Biochemist: The target is a DUF86 domain-containing protein from Saccharopolyspora, and the binder is a nanobody, numbered sequentially along its chain.

Target sequence: MLIVAEEGTALDSIDVSAPLRAMVRYGEMALEITPADRADLDSEIDEAALAQCLIIMGDAGKALPASFREENEHIPWTDMIELRDRLRHRYWETTAGLLWREAQAIPRLLPQIRAILGSVESR

Starting nanobody: QVQLVESGGGLVQPGGSLRLSCAASRSLSSFSVLGWYRQAPGKERESVASHYTYGLTMYADSVKGRFTISRDNAKNTVYLQMNSLKPEDTAVYYCTTRDRETGRLSWGQGTQVTVSS

Backbone model:
């Protein structure tokens, strides 16, 4: 396992801004890691980095209050959290193809998360 | 187009160290990923180390703890510090970059590292 990234800290003591900022940060990193063509995701290191980004995004979603997720149902929270569970607990089922395909949702997801974060921080 | 020029390869005894350098023709900030690959004779090319946005670094299991990727933005140079070298590390080492705007992966011409037993 090639994980060198630091996990978030003390999410329970922070308002919803911190998990949302983590989603933005790691979503942006995931986009930069993910090549346009699936065949070009051919580095075990890039695969591990992408998986870590997706796990962190799911962790952040899981840290949000359920009421907050209900207020923002246009975000596929359940899918994000289930992906995180899969990547952490069933790593033997993880392929470059799976990671690449899951990353395709991020370009649409990120602007929505940024908008939510902007709304929260302007309150 | 970016030009990447590797240097620092050579012959070294097991347990020794080398530092590879990769000079880029553009600012390193224009790249989303900076990396090193290697290819040993008769083997497929494999990733060795990568440096991502926000400072995340990743290493192949075979080199973790022995190799360190780093960068010097002022010199547009990426480094691979290789310590505790083993005969299995013998390969041509390639610098790679991924363009932040286009996603295009670029490769240097490679530098030979030989670790003799």
């Amino acid at each position: 396992m090639l994980i060198v990234a630091e996990e978030g800290t003390a999410l329970d003591s922070i308002d919803v801004s911190a998990p949302l900022r983590a989603m933005v940060r790691y979503g942006e990193m995931a986009l930069e890691i993910t090549p346009a063509d699936r065949a070009d995701l051919d580095s075990e290191i890039d695969e591990a980095a992408l998986a870590q980004c997706l796990i962190i995004m799911g962790d952040a979603g899981k840290a949000l209050p359920a009421s907050f997720r209900e207020e923002n149902e246009h975000i596929p929270w359940t899918d994000m959290i289930e992906l995180r569970d899969r990547l952490r607990h069933r790593y033997w089922e993880t392929t470059a193809g799976l990671l690449w395909r899951e990353a395709q949702a991020i370009p649409r997801l990120l602007p929505q998360i940024r908008a939510i974060l902007g709304s929260v921080e302007s309150r | 187009q970016v030009q990447l020029v590797e240097s620092g390869g050579g012959l070294v005894q097991p347990g020794g160290s080398l530092r590879l350098s990769c000079a880029a023709s553009r600012s390193l900030s224009s790249f989303s990923v900076l990396g090193w690959y290697r290819q040993a004779p008769g083997k497929e090319r494999e990733s060795v180390a990568s440096h991502y946005t926000y400072g995340l670094t990743m290493y192949a299991d075979s080199v973790k703890g022995r190799f360190t990727i780093s960068r010097d933005n002022a010199k547009n140079t990426v480094y691979l510090q290789m310590n505790s070298l083993k005969p299995e590390d013998t390969a041509v080492y390639y610098c790679t970059t991924r363009d932040r705007e286009t996603g295009r992966l670029s490769w240097g011409q490679g530098t030979q590292v030989t670790v003799s037993s």

Structural biologist: All the structures and outcomes here are computational predictions, not measurements.

Biochemist: What does phenylalanine in place of the nanobody's Tyr54, in CDR2, do?

Structural biologist: The modelled interaction gets much weaker. Tyr54 lies against the target's Arg25 and Met29 and hydrogen-bonds to its Glu28. Phenylalanine lacks the hydroxyl for that bond, which may matter here, but the variant has no reliable pose to inspect.

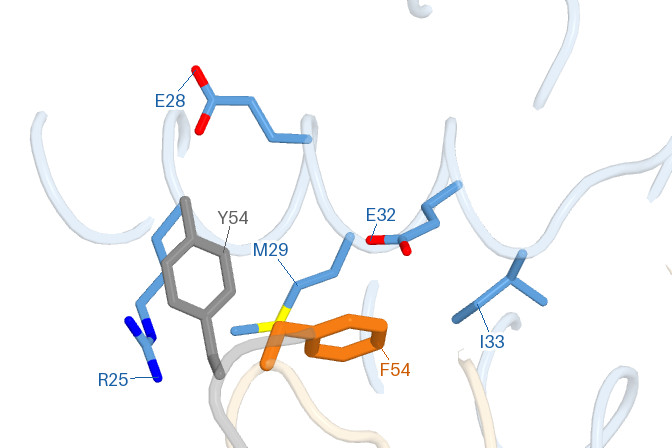
Phenylalanine in place of Tyr54 near the target's Arg25, Glu28 and Met29, with the old side chain gray, the new one orange and target residues blue. These views use one predicted model apiece and draw its polar contacts as dashes; a bond that most other predictions lack is treated as absent in the text.

Biochemist: And asparagine in place of Arg100, in CDR3?

Structural biologist: Again the modelled interaction is far weaker. Arg100 forms a salt bridge with the target's Glu32, which a short, neutral asparagine cannot reproduce.

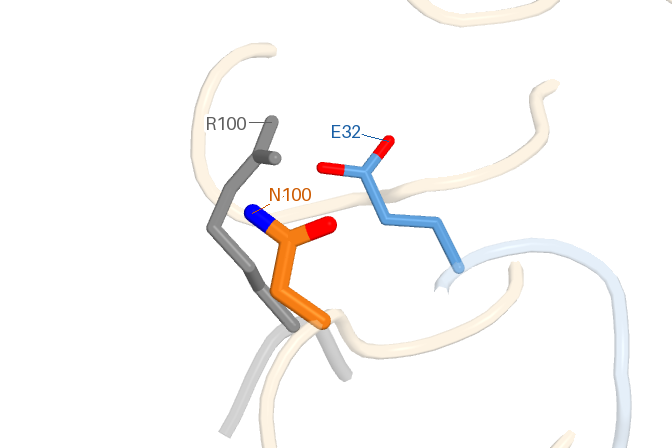
Asparagine in place of Arg100, with the target's Glu32.

Biochemist: What about leucine in place of Ser50, in CDR2?

Structural biologist: It weakens the modelled interaction sharply. Ser50 only grazes the target's Ile45 and Asp46. A wholly nonpolar side chain may sit poorly beside that aspartate, though the resulting pose is too uncertain to tell.

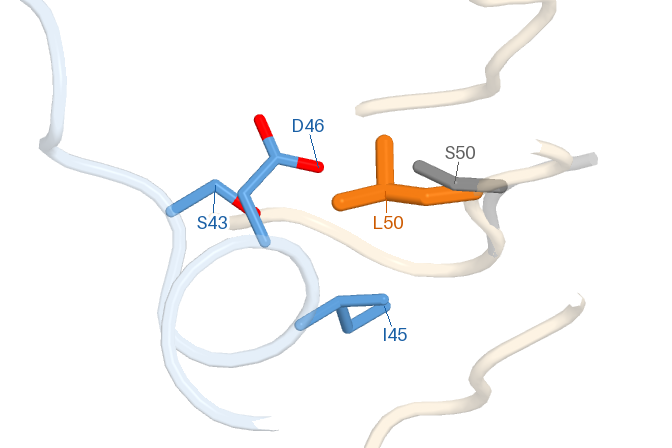
Leucine in place of Ser50, overlaid on the earlier pose, with the target's Ile45 and Asp46.

Biochemist: Asparagine in place of Ser32, in CDR1?

Structural biologist: The modelled interaction weakens, so the starting design remains the current lead. The serine rests against the target's Glu32, where the longer asparagine may not fit.

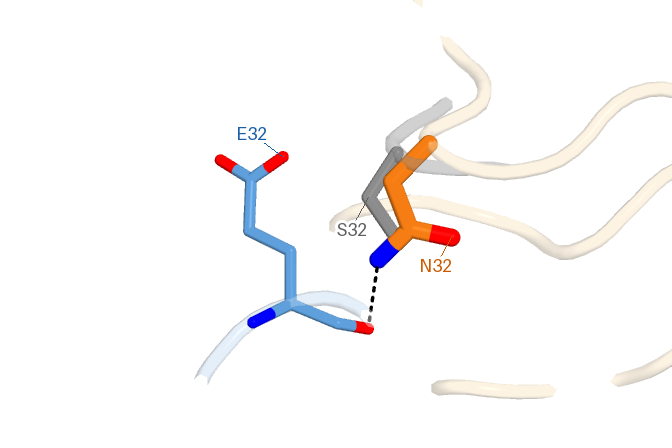
Asparagine in place of the nanobody's Ser32, with the target's Glu32.

Biochemist: The next step puts valine in place of Tyr59 in CDR2, and lysines in place of Gly103 and Leu105 in CDR3.

Structural biologist: The modelled interaction gets stronger, and this becomes the current lead. Neither Gly103 nor Leu105 has a lasting contact, whereas Lys103 hydrogen-bonds to the backbone of the target's Leu31 and touches Ala36, and Lys105 forms a salt bridge with its Asp42. Val59, like the tyrosine, just brushes the target's Ile45.

The nanobody's Tyr37, Ser50 and Arg98 also gain hydrogen bonds, to the target's Asp42, Asp46 and Ile33 backbone respectively. Positive charge plausibly suits this acidic surface, but no single replacement can take the credit.

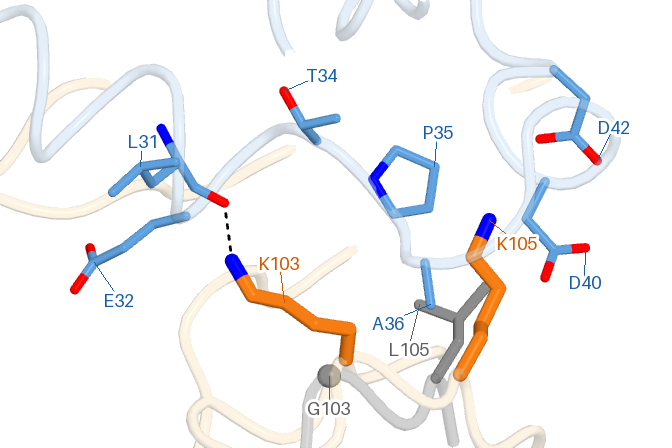
Lysines in place of Gly103 and Leu105, with the target's Leu31, Ala36, Asp40 and Asp42.

Biochemist: Now leucine in place of Val33, proline in place of Leu56 and isoleucine in place of Thr102?

Structural biologist: Together they weaken the modelled interaction. Val33 in CDR1 and Thr102 in CDR3 make only glancing contacts, while Leu56 leans on the target's Met29. Proline could distort CDR2, but without a dependable pose the cause stays open.

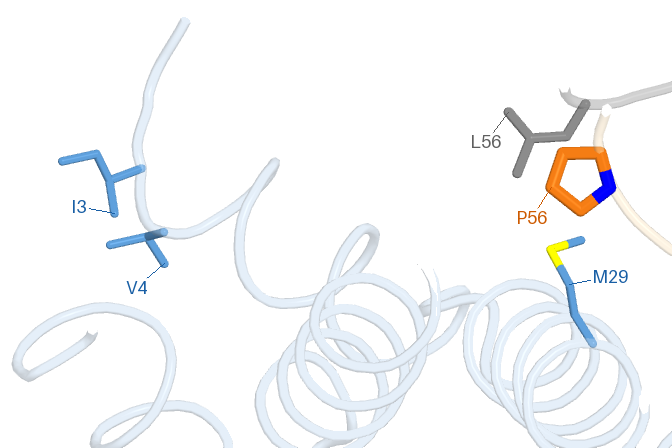
Proline in place of Leu56, with the target's Ile3, Val4 and Met29.

Biochemist: How about isoleucine in place of Val33, with lysine in place of Tyr52?

Structural biologist: The modelled interaction becomes much weaker. Tyr52, in CDR2, packs against the target's Ile33, Asp46 and Ala49 and hydrogen-bonds to Asp46. Lysine offers a complementary charge but no broad ring, a likely cost, although Ile33 in the nanobody may contribute.

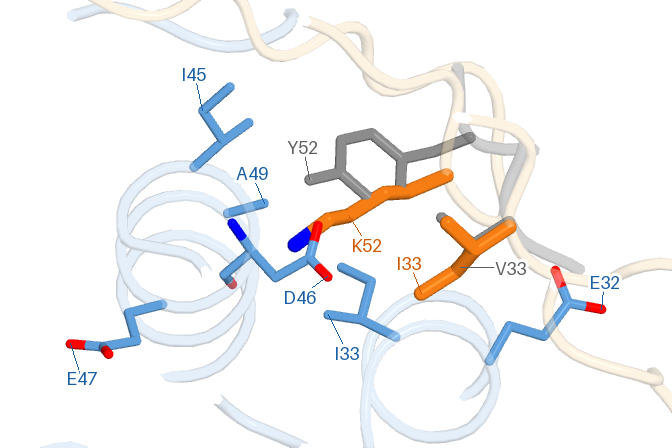
Lysine in place of Tyr52 and isoleucine in place of Val33, overlaid on the earlier pose, with the target's Ile33, Asp46 and Ala49.

Biochemist: And threonine in place of Ser32?

Structural biologist: The modelled interaction is essentially unchanged. Both small hydroxyl-bearing residues touch the target's Glu32 and hydrogen-bond to its backbone, so the extra methyl seems tolerated. The current lead keeps serine.

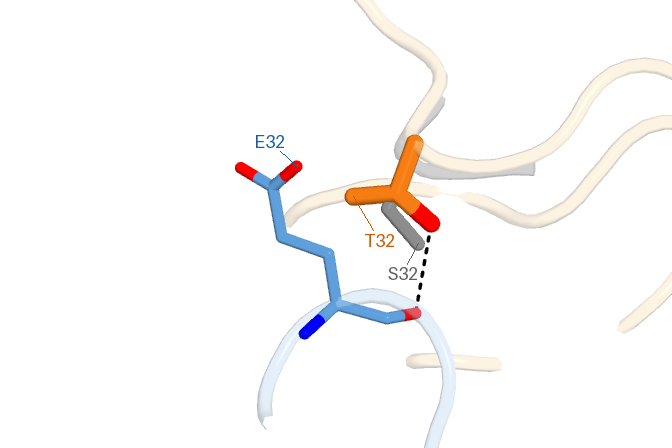
Threonine in place of the nanobody's Ser32, with the target's Glu32.

Biochemist: What of arginine in place of Ser32, plus methionine in place of Leu34?

Structural biologist: That pair leaves the modelled interaction far weaker. Arginine might seem a natural partner for the target's Glu32, but it may be too bulky for serine's close approach to the backbone. Leu34 has no regular target contact, though replacing it could disturb the nanobody itself.

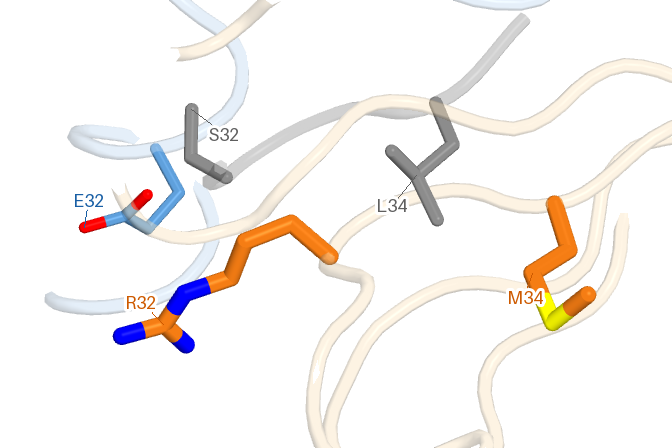
Arginine in place of Ser32 and methionine in place of Leu34, with the target's Glu32.

Biochemist: Suppose we have tyrosine in place of Ser32, tryptophan in place of Tyr54 and asparagine in place of Lys103.

Structural biologist: Then the modelled interaction is weaker, with no trustworthy pose. The replacements put at risk hydrogen bonds to the target's Glu32, Glu28 and Leu31 respectively, and their effects cannot be separated.

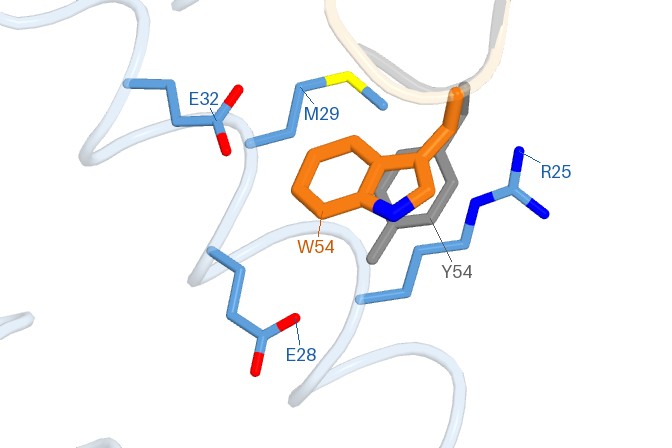
Tryptophan in place of Tyr54, with the target's Arg25, Glu28 and Met29.

Biochemist: Within CDR2, what about asparagine in place of Ser50, phenylalanine in place of Tyr54 and threonine in place of Leu56?

Structural biologist: The modelled interaction holds about level, and the current lead stays. Asn50 keeps the hydrogen bond to the target's Asp46 and adds contact with Ile45, while Thr56 loses Met29. Phe54 gives up Arg25 and Glu28 to lie against the target's Met29, Glu32 and Ile33. The Glu28 bond is thus apparently dispensable in this setting.

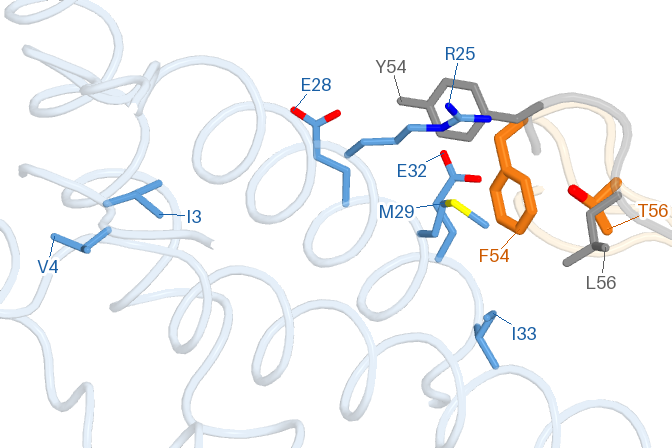
Phenylalanine in place of Tyr54 and threonine in place of Leu56, with the target's Glu28, Met29, Glu32 and Ile33.

Biochemist: And threonine in place of Ser32, together with aspartate in place of Tyr54?

Structural biologist: This strengthens the modelled interaction, and both enter the current lead. Thr32 preserves serine's contacts and makes little difference alone, which points to the aspartate. Yet Asp54 drops the tyrosine's contacts with the target's Arg25, Glu28 and Met29 and forms no stable new ones, so the contacts do not explain the gain.

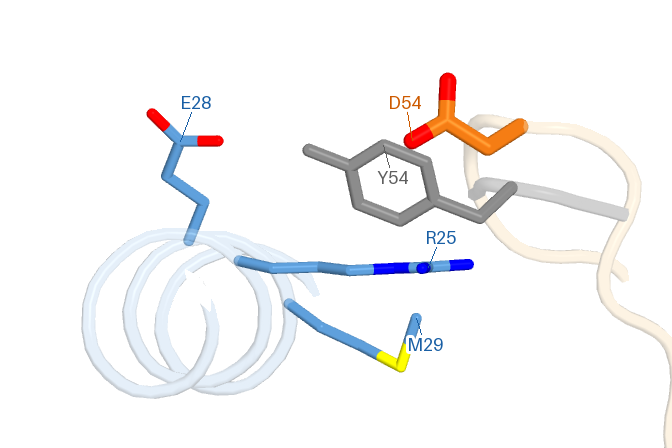
Aspartate in place of Tyr54, with the target's Arg25, Glu28 and Met29.

Biochemist: Next, histidine in place of Tyr52 and isoleucine in place of Met58?

Structural biologist: The modelled interaction gets much weaker. Tyr52 covers the target's Ile33, Asp46 and Ala49, and Met58, also in CDR2, lies on its Ile45 and Ala49. Either replacement could disrupt this largely hydrophobic patch.

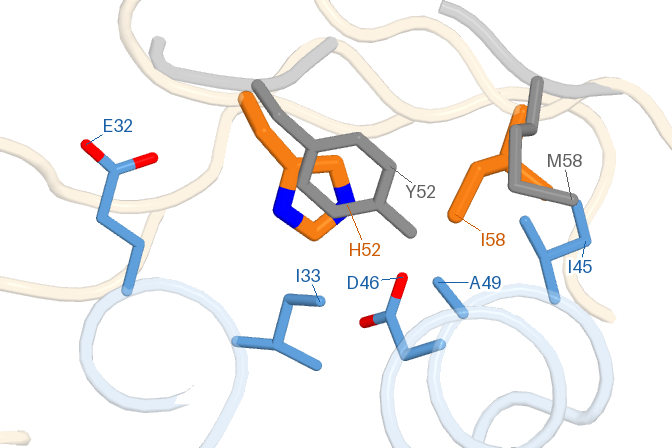
Histidine in place of Tyr52 and isoleucine in place of Met58, overlaid on the earlier pose, with the target's Ile33, Ile45 and Ala49.

Biochemist: What if histidine in place of Tyr52 is the only change?

Structural biologist: That alone makes the modelled interaction far weaker. The smaller, more polar ring probably cannot both cover the target's Ile33 and Ala49 and reach Asp46 as tyrosine does.

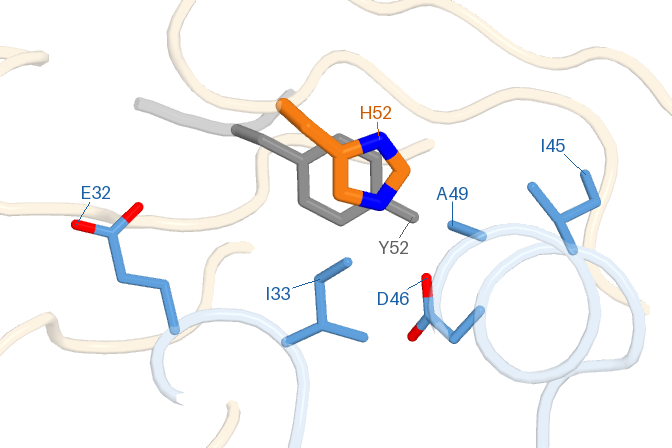
Histidine in place of Tyr52, with the target's Ile33, Asp46 and Ala49.

Biochemist: Then histidine in place of Ser50, lysine in place of Arg100 and leucine in place of Arg104?

Structural biologist: A weaker modelled interaction results. His50 retains the hydrogen bond to the target's Asp46 and adds packing on Ile45. Lys100 loses arginine's now faint contact with the target's Glu32, and position 104 has no persistent contact either way. These small differences do not identify a cause.

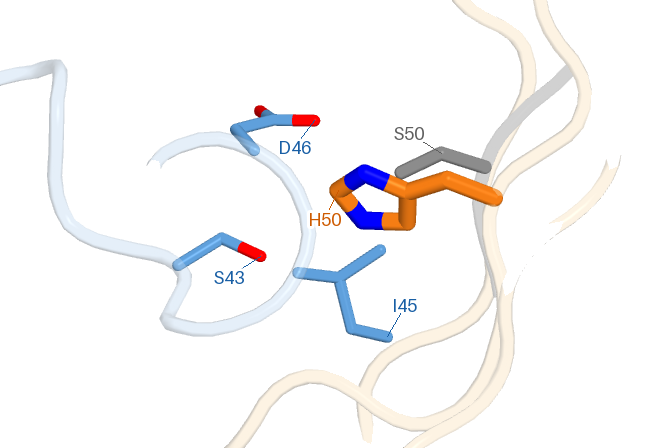
Histidine in place of Ser50, with the target's Ser43, Ile45 and Asp46.

Biochemist: What does leucine in place of Arg98, in CDR3, do?

Structural biologist: The modelled interaction gets much stronger, making this the current lead. Arg98 touches the target's Pro35, hydrogen-bonds to its Ile33 backbone and forms a salt bridge with Asp46. Leucine gives up both polar links and packs against Ile33 and Pro35, suggesting that this spot prefers nonpolar contact to a partly buried charge.

Elsewhere, the nanobody's Tyr37, Ser47 and Tyr52 gain contacts with the target's Ser43, Glu44 backbone and Met29 respectively, perhaps because the surfaces settle closer.

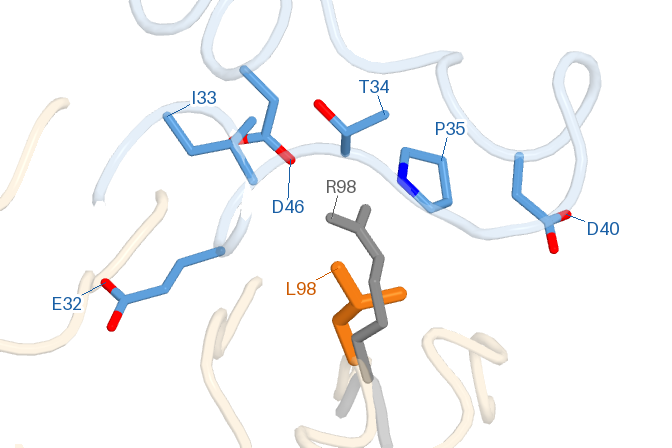
Leucine in place of Arg98, with the target's Ile33, Pro35 and Asp46.

Biochemist: And leucine in place of Ser29, serine in place of Thr53 and arginine in place of Leu98?

Structural biologist: The modelled interaction weakens greatly. Position 29, in CDR1, has no consistent contact either way. Ser53 keeps threonine's hydrogen bond to the target's Glu32 but loses its packing. Arg98 recovers its polar links, while the nanobody's Lys103 loses a backbone hydrogen bond with Ala36 and Lys105 its packing on Asp40. Given the previous step, arginine is the likeliest cause, though the others may contribute.

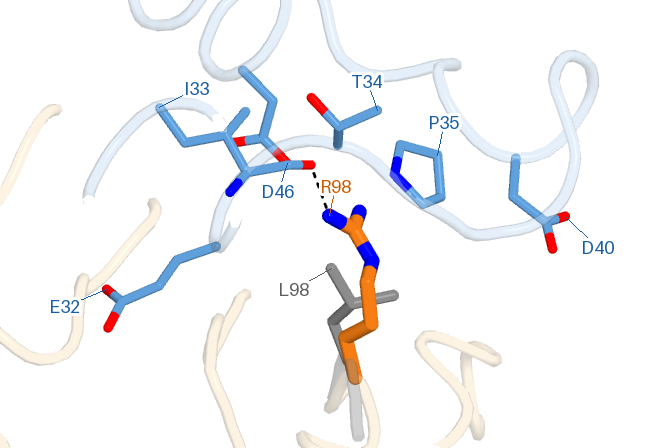
Arginine in place of Leu98, with the target's Ile33, Pro35 and Asp46.

Biochemist: Which design comes out best overall?

Structural biologist: The one carrying Thr32, Asp54, Val59, Leu98, Lys103 and Lys105. Its modelled interaction is far stronger than the starting design's, and its interface is confidently predicted.

Final nanobody: QVQLVESGGGLVQPGGSLRLSCAASRSLSSFTVLGWYRQAPGKERESVASHYTDGLTMVADSVKGRFTISRDNAKNTVYLQMNSLKPEDTAVYYCTTLDRETKRKSWGQGTQVTVSS

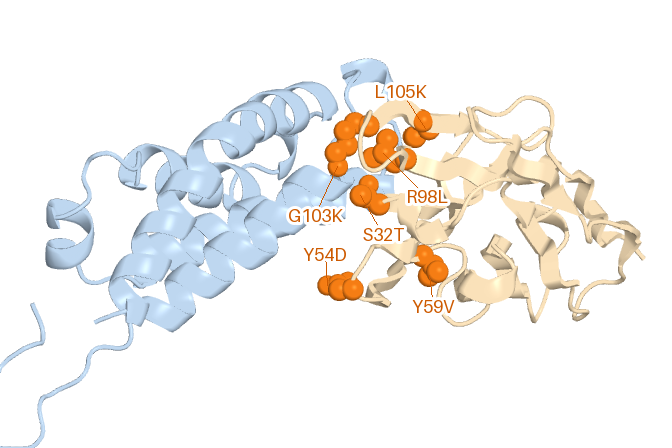
The final complex, with the target pale blue, the nanobody pale orange and side chains that differ from the start as orange spheres.

Biochemist: So what does this target want from a binder?

Structural biologist: The predictions favor hydrophobic packing bordered by polar partners for the target's acidic residues. On the nanobody, that means leucine at 98 against Ile33 and Pro35, tyrosine at 52 spanning Met29, Ile33, Asp46 and Ala49, and Met58 over Ile45.

Around these, the target's Glu32 is met by a small serine or threonine at 32, by Thr53 and by Arg100, and its Asp46 by a polar residue at 50. Framework residues Tyr37 and Ser47 hold the target's loop at Asp42 and Ser43. Lysines at 103 and 105, favored as part of a group, reach its Leu31 backbone, Ala36, Asp40 and Asp42. Aspartate appears to suit position 54, for unclear reasons.

The predictions argue against larger residues at 32, leucine at 50, losing Tyr52 or Arg100, and arginine at 98, even though it makes a salt bridge.